Antibody Fv design against a Methanoculleus UPF0033 domain

The binder covers an exposed strand of the target, the turn that follows it and parts of the neighbouring strands, with a helix at one edge of the site. The target is a UPF0033 domain-containing protein from Methanoculleus, and the sequence used may be just one domain of it. All structures here are models, and every effect on binding is a computed judgement of the interface, not a measurement.

Target sequence: MYADLTADCIGACEAPMLIVKEMFGRLKKGQVLQVETDKPGVVQDVTSWAESQGFSIEEQLKNAGVTTLYIRKTAEWSEEQEKTVQTAEQRR

Starting Fv: VH: EVQLVESGGGLVQPGGSLRLSCAASGFTFSSYTMNWVRQAPGKGLEWVSYIQSPGGRTYYADSVKGRFTISRDNAKNSLYLQMNSLRAEDTAVYYCARNTKLGSGGNGVLKMEYWGQGTLVTVSS VL: DIVMTQSPLSLPVTPGEPASISCRSSQSLLDFDGDNDLDWYLQKPGQSPQLLIYLASNRASGVPDRFSGSGSGTDFTLKISRVEAEDVGVYYCMQNVGRPTFGQGTRLEIK

In silico complex, binder last:
């Protein structure tokens, strides 16, 4: 599937949810973030986060120990959601 | 119909370089992970490299890492393999292969379902 | 890398009889999702490889039901219930839990 941005969380990857949220925030409504990870915990966290926000997981693929998620920004982030991401980044 | 056509094989001296191409048609090339797989004459299959879609992460077998570079040009529906510092053991037929998403439900798995005809690379003095 | 070991390497078979090919991996092929990421390929004489079985037991599109795959963890088997002349070729197992690696191949021949 096509993606507008890619978040690479394969191998040594610290703060994967911050990377995913920061890159997703760069997207316009209707655009797609590709998330690549070899970590089942990241798959679970990204999936739970996307569902909690109402974003669509368009596709999930598995190959050679790597899971690839395609997440569509189906709605604009609210101002409150953007502030939450910025605050978490500052604490890191 | 899905078609994959390799080209660029030939005779090359050890230490030389060669660039293989794979022309793709019949599908949206930029949406698919692509592979190179080789087979030495009279020998078994050896996976060489793959590149994620649309032009993401690349992976290599240890035997070629640092010498071979996989790339793609999605505008030209083409996959490439740049081979440098060639050795006699790189002599093989080189196949390109497209992954297909298989399975049902939320988790798809990528498997090499479509293969080209191969192009022969001979590394000899 | 995960080492894949096939046996036998050569398998002469009388048409109409069953055939069985073994594949063993140096480590478990069970992934986090509970799938055994082991595939089988056939390369007929003069042809490119074709996918037969994926995830240990699933037949690829167009593969006859006389082909079946089984096994879990490190031990896997491909069975052909009744060998036909068109089944001649080299059979490869391949793991995809990590970077893909193939077995050495099993050459199936008609006696």
């Amino acid at each position: 599937m096509y993606a507008d941005l890619t978040a690479d969380c394969i191998g040594a990857c610290e703060a994967p949810m911050l990377i995913v949220k920061e890159m997703f925030g760069r997207l316009k409504k209707g655009q797609v973030l590709q998330v690549e990870t070899d970590k089942p915990g990241v798959v679970q966290d990204v999936t739970s986060w996307a569902e909690s926000q109402g974003f669509s997981i368009e596709e999930q693929l598995k190959n050679a120990g790597v899971t690839t998620l395609y997440i569509r920004k189906t709605a604009e982030w609210s101002e409150e959601q953007e502030k939450t991401v910025q605050t978490a980044e500052q604490r890191r | 119909e899905v078609q994959l056509v390799e080209s660029g094989g030939g005779l090359v001296q050890p230490g030389g370089s060669l660039r293989l191409s794979c022309a793709a048609s019949g599908f949206t090339f930029s949406s698919y992970t692509m592979n190179w797989v080789r087979q030495a004459p009279g020998k078994g299959l050896e996976w060489v490299s793959y590149i994620q879609s649309p032009g993401g992460r690349t992976y290599y077998a240890d035997s070629v890492k640092g010498r071979f570079t996989i790339s793609r040009d999605n505008a030209k529906n083409s996959l490439y393999l740049q081979m440098n510092s060639l050795r006699a053991e790189d002599t093989a037929v080189y196949y390109c292969a497209r992954n297909t998403k298989l399975g049902s439900g939320g988790n798809g798995v990528l498997k090499m379902e479509y293969w080209g005809q191969g192009t022969l690379v001979t590394v000899s003095s | 890398d995960i080492v894949m070991t096939q046996s036998p390497l050569s398998l002469p078979v009388t048409p109409g009889e069953p055939a069985s090919i073994s594949c063993r991996s140096s480590q478990s092929l069970l992934d986090f999702d509970g799938d055994n990421d082991l595939d089988w390929y056939l390369q007929k004489p003069g042809q490119s490889p074709q996918l037969l079985i994926y995830l240990a037991s699933n037949r690829a599109s167009g593969v006859p039901d006389r082909f079946s795959g089984s096994g879990s963890g490190t031990d896997f088997t491909l069975k052909i219930s009744r060998v036909e002349a068109e089944d001649v070729g080299v059979y490869y197992c391949m793991q995809n839990v990590g970077r893909p690696t193939f077995g050495q191949g099993t050459r199936l021949e008609i006696k």

Numbering runs sequentially along each chain and follows no antibody scheme. Binder residues are marked heavy or light, and unmarked residues belong to the target. Each round edits the incumbent, the best design so far, and is compared with it.

Round 1. After heavy Y59W and heavy L110D, the binder is predicted to bind far more loosely. In the incumbent, heavy Y59 in CDR-H2 only grazes I10 and V66. Heavy L110 in CDR-H3 lies against L61 and N63, and its backbone hydrogen-bonds to that of K62. The variant cannot be placed reliably on the target, so its contacts are unknown. Putting a charge where leucine meets leucine is a plausible cost, but the larger tryptophan could also be responsible. Neither edit is kept.

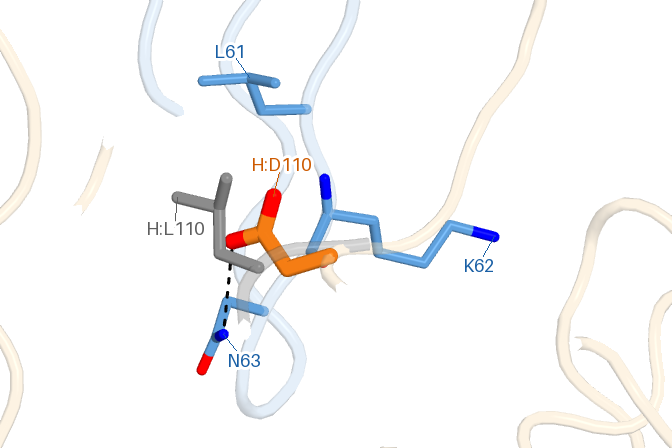
Heavy L110D beside target L61, K62 and N63, with the old side chain in gray, the new one in orange and the target's residues in blue. Throughout, dashed lines are the polar contacts of just the one model drawn; the text goes by what most predictions agree on, which may be fewer bonds.

Round 2. For the variant with light D33T and light V97W, we'd expect binding to be much weaker than the incumbent's. Light D33 in CDR-L1 forms a salt bridge with K62, and light V97 in CDR-L3 makes a backbone hydrogen bond with G65 in the turn. The edited Fv has no dependable binding position. Threonine cannot supply the lost charge, and tryptophan may crowd the turn, but the two effects cannot be separated. The incumbent stays.

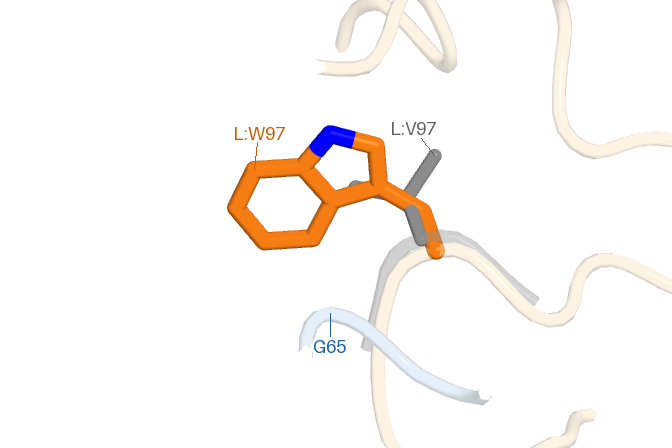
Light V97W near target G65, with the variant laid onto the earlier design's pose.

Round 3. Here is the computed call for heavy N107I with heavy G108K: binding is up. Both sit in CDR-H3, along the exposed strand. Heavy N107 rests against Q60, whereas the isoleucine reaches both Q60 and K62. The lysine keeps the glycine's backbone hydrogen bonds to Q60 and K62 and adds side-chain contact with L61. Light D33 also settles against K62. The gain probably comes from covering more of the strand while preserving the backbone pairing, since even a lysine has a long hydrocarbon stem to lay against a leucine. The edits share the credit, and both enter the incumbent.

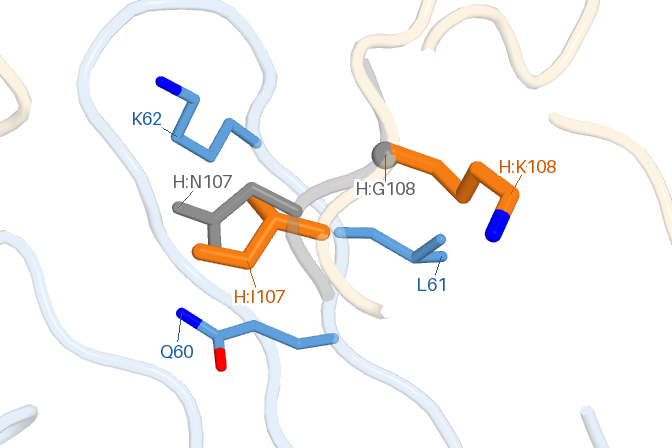
Heavy N107I and G108K alongside target Q60, L61 and K62.

Round 4. After heavy L110W, the binder is expected to bind far more loosely. The leucine's contacts with L61, N63 and the K62 backbone give way to a model with no trustworthy docking. This edit stands alone, so the loss belongs to this position. Tryptophan is hydrophobic too, which suggests that the site needs leucine's size and shape as well as its nonpolar character. The leucine stays.

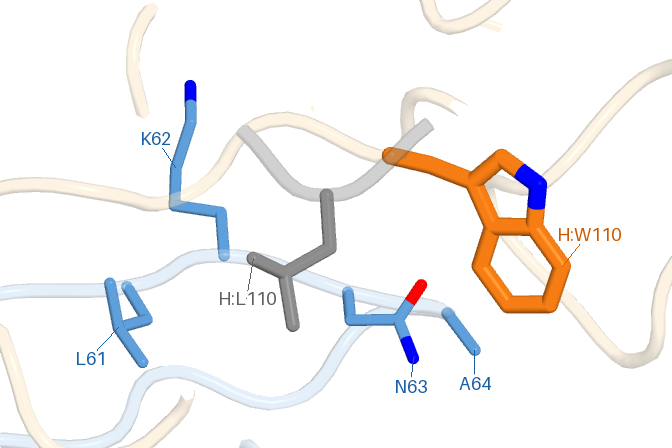
Heavy L110W near target L61, K62, N63 and A64, with the variant superimposed on the earlier design's pose.

Round 5. For the variant with heavy Y50E and light G98V, we'd expect binding to fall far below the incumbent's. Heavy Y50 in CDR-H2 presses against A64 in the turn, and light G98 in CDR-L3 just brushes the same residue. No convincing complex emerges for the variant. Glutamate replaces an aromatic face with a charge beside a methyl group, while valine adds bulk and restricts a flexible backbone. Either could spoil the fit around A64, and both are dropped.

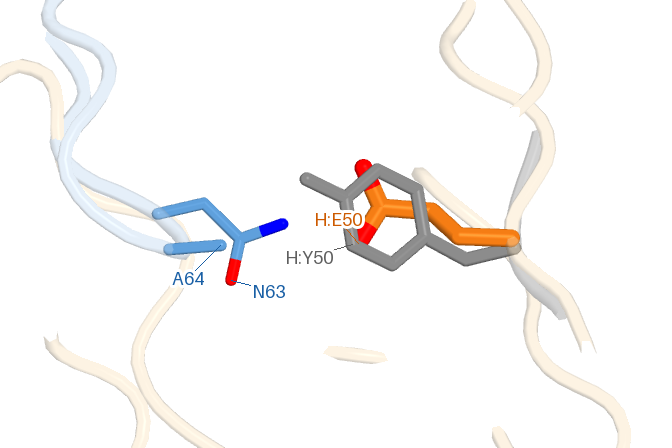
Heavy Y50E near target N63 and A64, with the variant placed on the earlier design's pose.

Round 6. The computed call for heavy V109I with heavy L110Y is that binding is sharply down. In the incumbent, heavy V109 leans on K62, next to heavy L110 and its contacts with L61 and N63. The variant's placement is too uncertain to read contacts from. Valine to isoleucine is a small change, so round 4 makes the tyrosine the likelier cause, though it is not isolated here. Aspartate, tryptophan and tyrosine at heavy 110 have all appeared in much weaker predictions, consistent with a snug site for a medium aliphatic side chain. The incumbent stands.

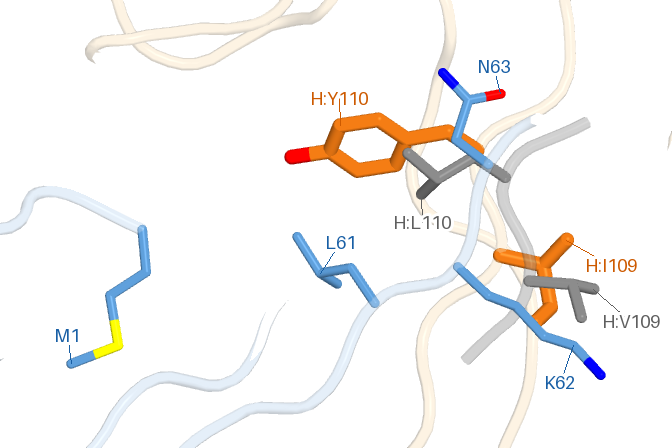
Heavy V109I and L110Y with target M1, L61, K62 and N63.

Round 7. After heavy Y50V and light D31F, the modelled binder holds on far more loosely. The valine loses the tyrosine's contact with A64 and only skims N63. In CDR-L1, the phenylalanine still lies against K62 but cannot form the salt bridge that light D31 makes. Elsewhere, light D33 no longer nestles against K62, nor light N96 against A64. The modelled grip thus seems to loosen at both the lysine and the turn, with each edit's share unknown. Neither is carried forward.

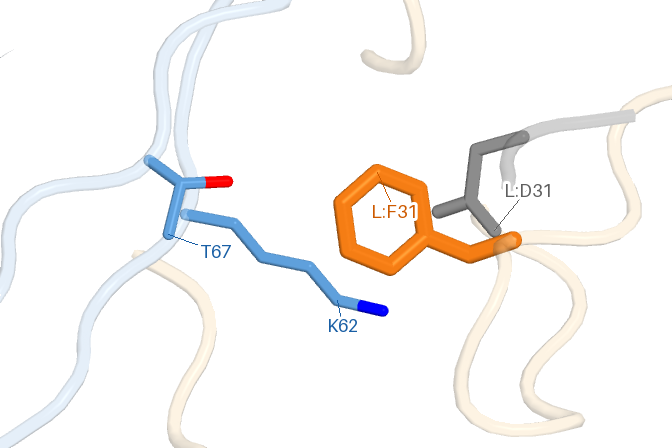
Light D31F beside target K62 and T67.

Round 8. For the heavy G106I variant, we'd expect binding to be stronger than the incumbent's. The glycine in CDR-H3 hardly meets Q60, while the isoleucine forms a backbone hydrogen bond with it. Light N96 also trades its packing against A64 for a hydrogen bond to that residue's backbone. Because the new bond at heavy 106 uses the main chain, the side chain probably helps indirectly: a beta-branched residue favors the extended shape needed to pair with a strand. Heavy I106 joins the incumbent.

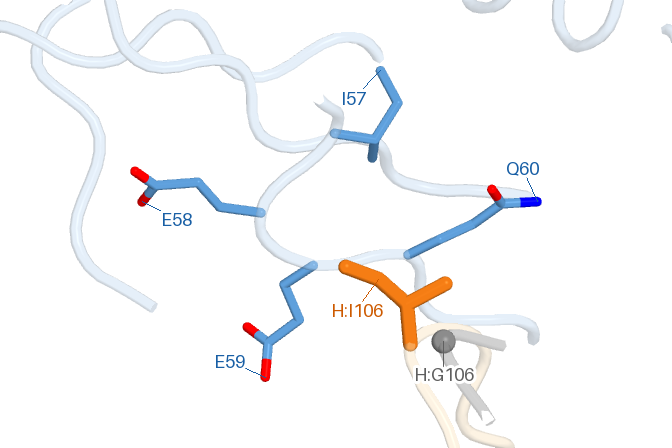
Heavy G106I alongside target I57, E58, E59 and Q60.

Round 9. Here is the computed call for light N96D: binding is flat. The asparagine in CDR-L3 hydrogen-bonds to N63 and to the backbone of A64. The aspartate loses those bonds and rests against A64 instead, as does light P100. The new packing may offset the lost bonds, and the result suggests that the asparagine's amide is dispensable. The incumbent keeps light N96.

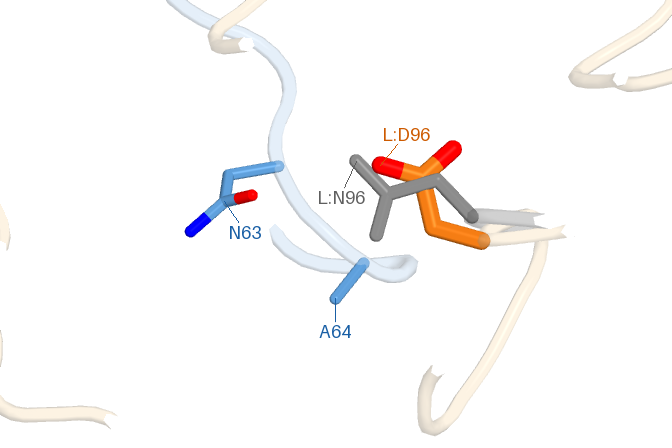
Light N96D beside target N63 and A64.

Round 10. After heavy P54S and heavy K101R, the binder is predicted to bind about as before. Heavy 54 in CDR-H2 makes no lasting contact with the target as either proline or serine. In CDR-H3, the arginine reproduces the lysine's salt bridge with E59 and its packing against E59 and L61. A long, positively charged side chain of either kind appears to serve here. Neither edit is adopted.

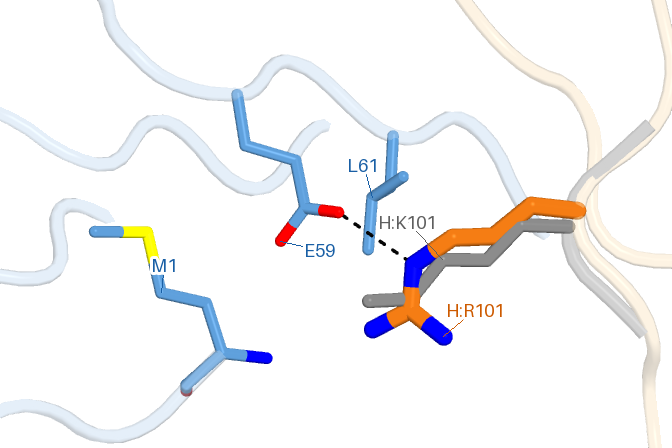
Heavy K101R with target M1, E59 and L61.

Round 11. For the light N96F variant, we'd expect far weaker binding than the incumbent's. The asparagine's hydrogen bonds to N63 and A64 are no longer possible through its side chain, and the Fv finds no reliable position on the target. Aspartate gives up those bonds in round 9 at no evident cost, so their loss is an unlikely explanation. More probably the ring is too bulky or too nonpolar for this spot against the turn. The edit is discarded.

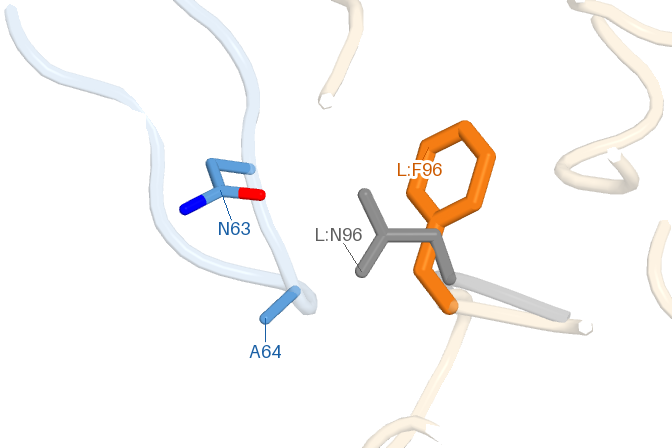
Light N96F near target N63 and A64, with the variant overlaid on the earlier design's pose.

Round 12. The computed call for light F32Y with light N96D is that binding is up. Light F32 in CDR-L1 lies on the helix at P40 and Q44. The tyrosine packs against P40, V43, K62 and T67 and hydrogen-bonds to Q60 and T67, linking the helix to the strands. Light D96 exchanges the asparagine's bonds for packing on A64 and a backbone hydrogen bond with G65, and light P100 also meets A64. Heavy R57 gains a salt bridge with E36, and light D37 replaces light D35 as a partner of K62. Heavy K101 stops packing on E59, and heavy L110 on L61. Since light N96D alone is neutral in round 9, the tyrosine and its hydroxyl probably drive the gain, though the edits may cooperate. Both are carried forward.

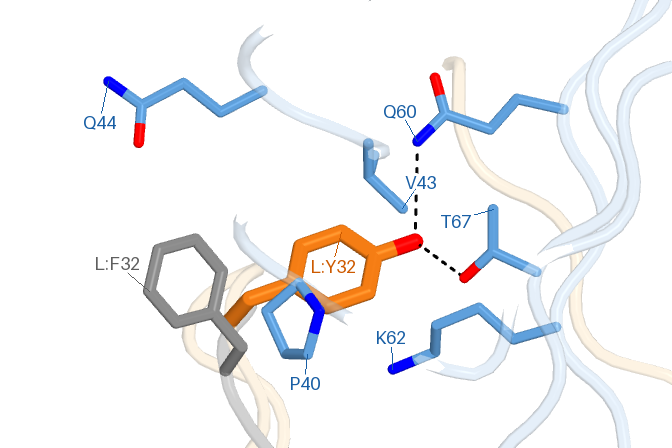
Light F32Y among target P40, V43, Q44, Q60, K62 and T67.

Round 13. After light D33N, the binder is predicted to bind more loosely. The aspartate lies against K62 and forms a salt bridge with it, whereas the asparagine makes only glancing contact with Q60 and K62. Heavy I107 also slips off K62, and new contacts from heavy I106 to E59 and the Q60 backbone do not make up the difference. The two side chains are nearly the same size, so the negative charge is probably what matters. Light D33 stays.

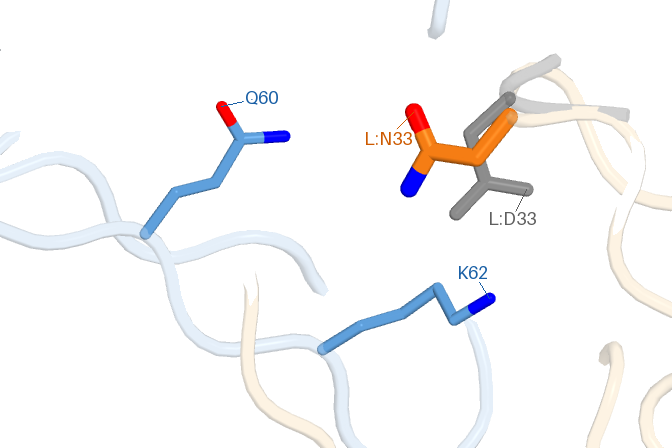
Light D33N beside target Q60 and K62.

Round 14. For the variant with heavy K101R and light D33N, we'd expect binding to be weaker than the incumbent's. The arginine keeps the lysine's salt bridge with E59 and its contact with L61. The asparagine again loses the salt bridge with K62, and heavy I107 again leaves that residue. Light Y32 also gives up its hydrogen bond to Q60 and its packing on T67. Light D33N is enough for a predicted drop in round 13, and the arginine evidently does not rescue it. The incumbent is unchanged.

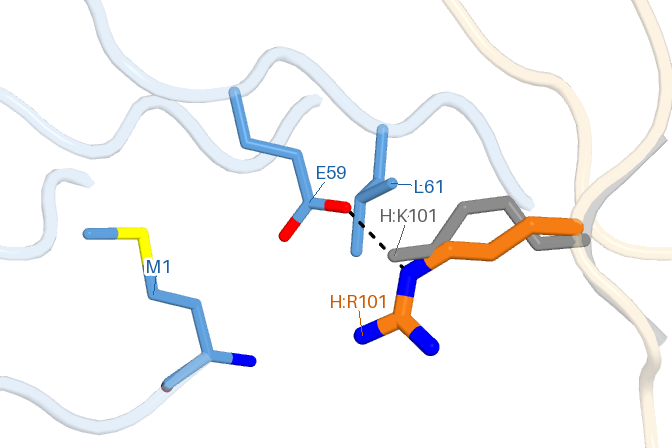
Heavy K101R next to target M1, E59 and L61.

Round 15. Here is the computed call for heavy V109W with light D35E: binding is about level. The tryptophan leans on K62 as the valine does. Light D35 in CDR-L1 is by now only marginally in touch with K62, and the glutamate has no consistent contact. Heavy I106 picks up E59 and the Q60 backbone, light D96 swaps packing on A64 for a hydrogen bond to its backbone, and light D37 loses its salt bridge with K62. These shifts may cancel out. Heavy 109 seems to have room for bulk that heavy 110 lacks, but neither edit is kept.

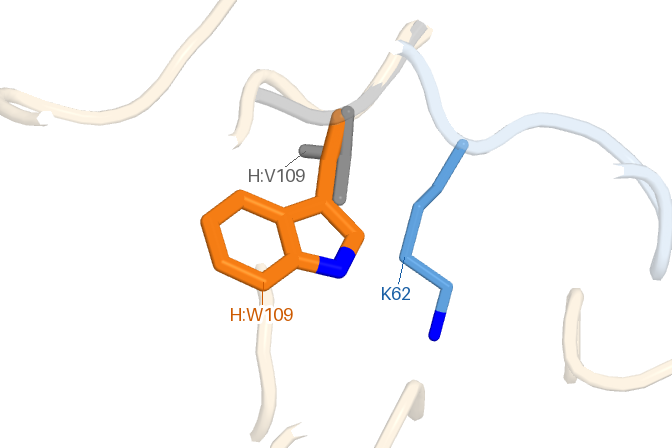
Heavy V109W against target K62.

Round 16. After heavy K101R and light Y32F, the binder is predicted to bind more loosely. The arginine holds the salt bridge with E59 and packs against E59 and L61. The phenylalanine keeps only P40, losing the tyrosine's hydrogen bonds to Q60 and T67 and its packing on V43, K62 and T67. Light D35 takes K62 back from light D37, heavy L110 returns to L61, and light D96 forms a backbone hydrogen bond with A64. Given that the arginine appears harmless in round 10, the missing hydroxyl is the likely cause, in agreement with round 12. The incumbent stays.

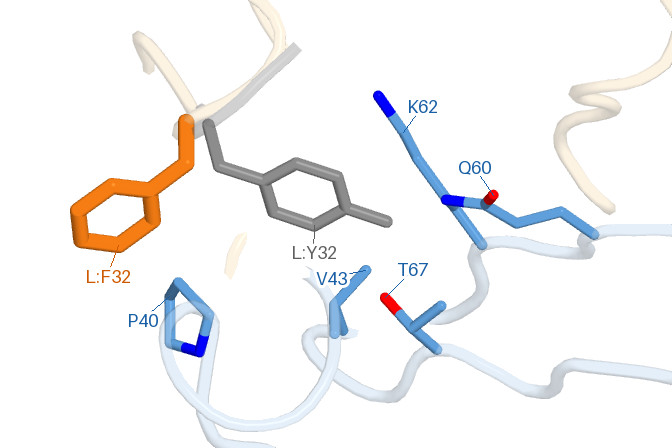
Light Y32F among target P40, V43, Q60, K62 and T67.

The best design overall is the one from round 12, which carries heavy G106I, N107I and G108K with light F32Y and N96D. It is predicted to bind far more strongly than the starting Fv, and its interface is modelled with confidence.

Final Fv: VH: EVQLVESGGGLVQPGGSLRLSCAASGFTFSSYTMNWVRQAPGKGLEWVSYIQSPGGRTYYADSVKGRFTISRDNAKNSLYLQMNSLRAEDTAVYYCARNTKLGSGIIKVLKMEYWGQGTLVTVSS VL: DIVMTQSPLSLPVTPGEPASISCRSSQSLLDYDGDNDLDWYLQKPGQSPQLLIYLASNRASGVPDRFSGSGSGTDFTLKISRVEAEDVGVYYCMQDVGRPTFGQGTRLEIK

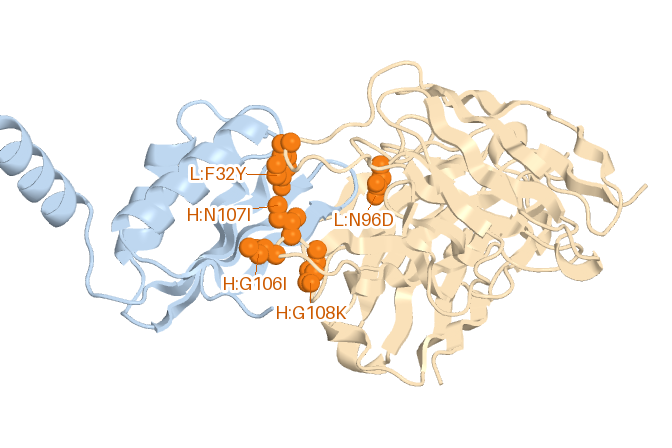
The whole final complex, with the target in pale blue, the binder in pale orange and the side chains that differ from the start as orange spheres.

The predictions favor a binder built around K62 and its strand. CDR-H3 pairs with the backbone of Q60 and K62 through heavy K108 and L110, and covers the strand's side chains with heavy I107, K108 and V109. Isoleucine is preferred to glycine at heavy 106, although its backbone bond to Q60 does not persist in the final model. From the other side, light D31, D33 and D37 meet the charge of K62, with the clearest evidence for an acid at light 33. Tyrosine is favored at light 32, where it can pack on P40 and V43 while hydrogen-bonding to Q60 and T67.

Around this core, the models favor lysine or arginine at heavy 101 for E59 and a small polar residue, asparagine or aspartate, at light 96 against the turn. They retain heavy Y50 on N63 and A64, though it is only ever edited together with another residue, and the untested heavy R57 on D8 and E36. The predictions argue against replacing the leucine at heavy 110, especially with a large aromatic, and against phenylalanine at light 96, neutralizing light D33 or removing the hydroxyl of light Y32.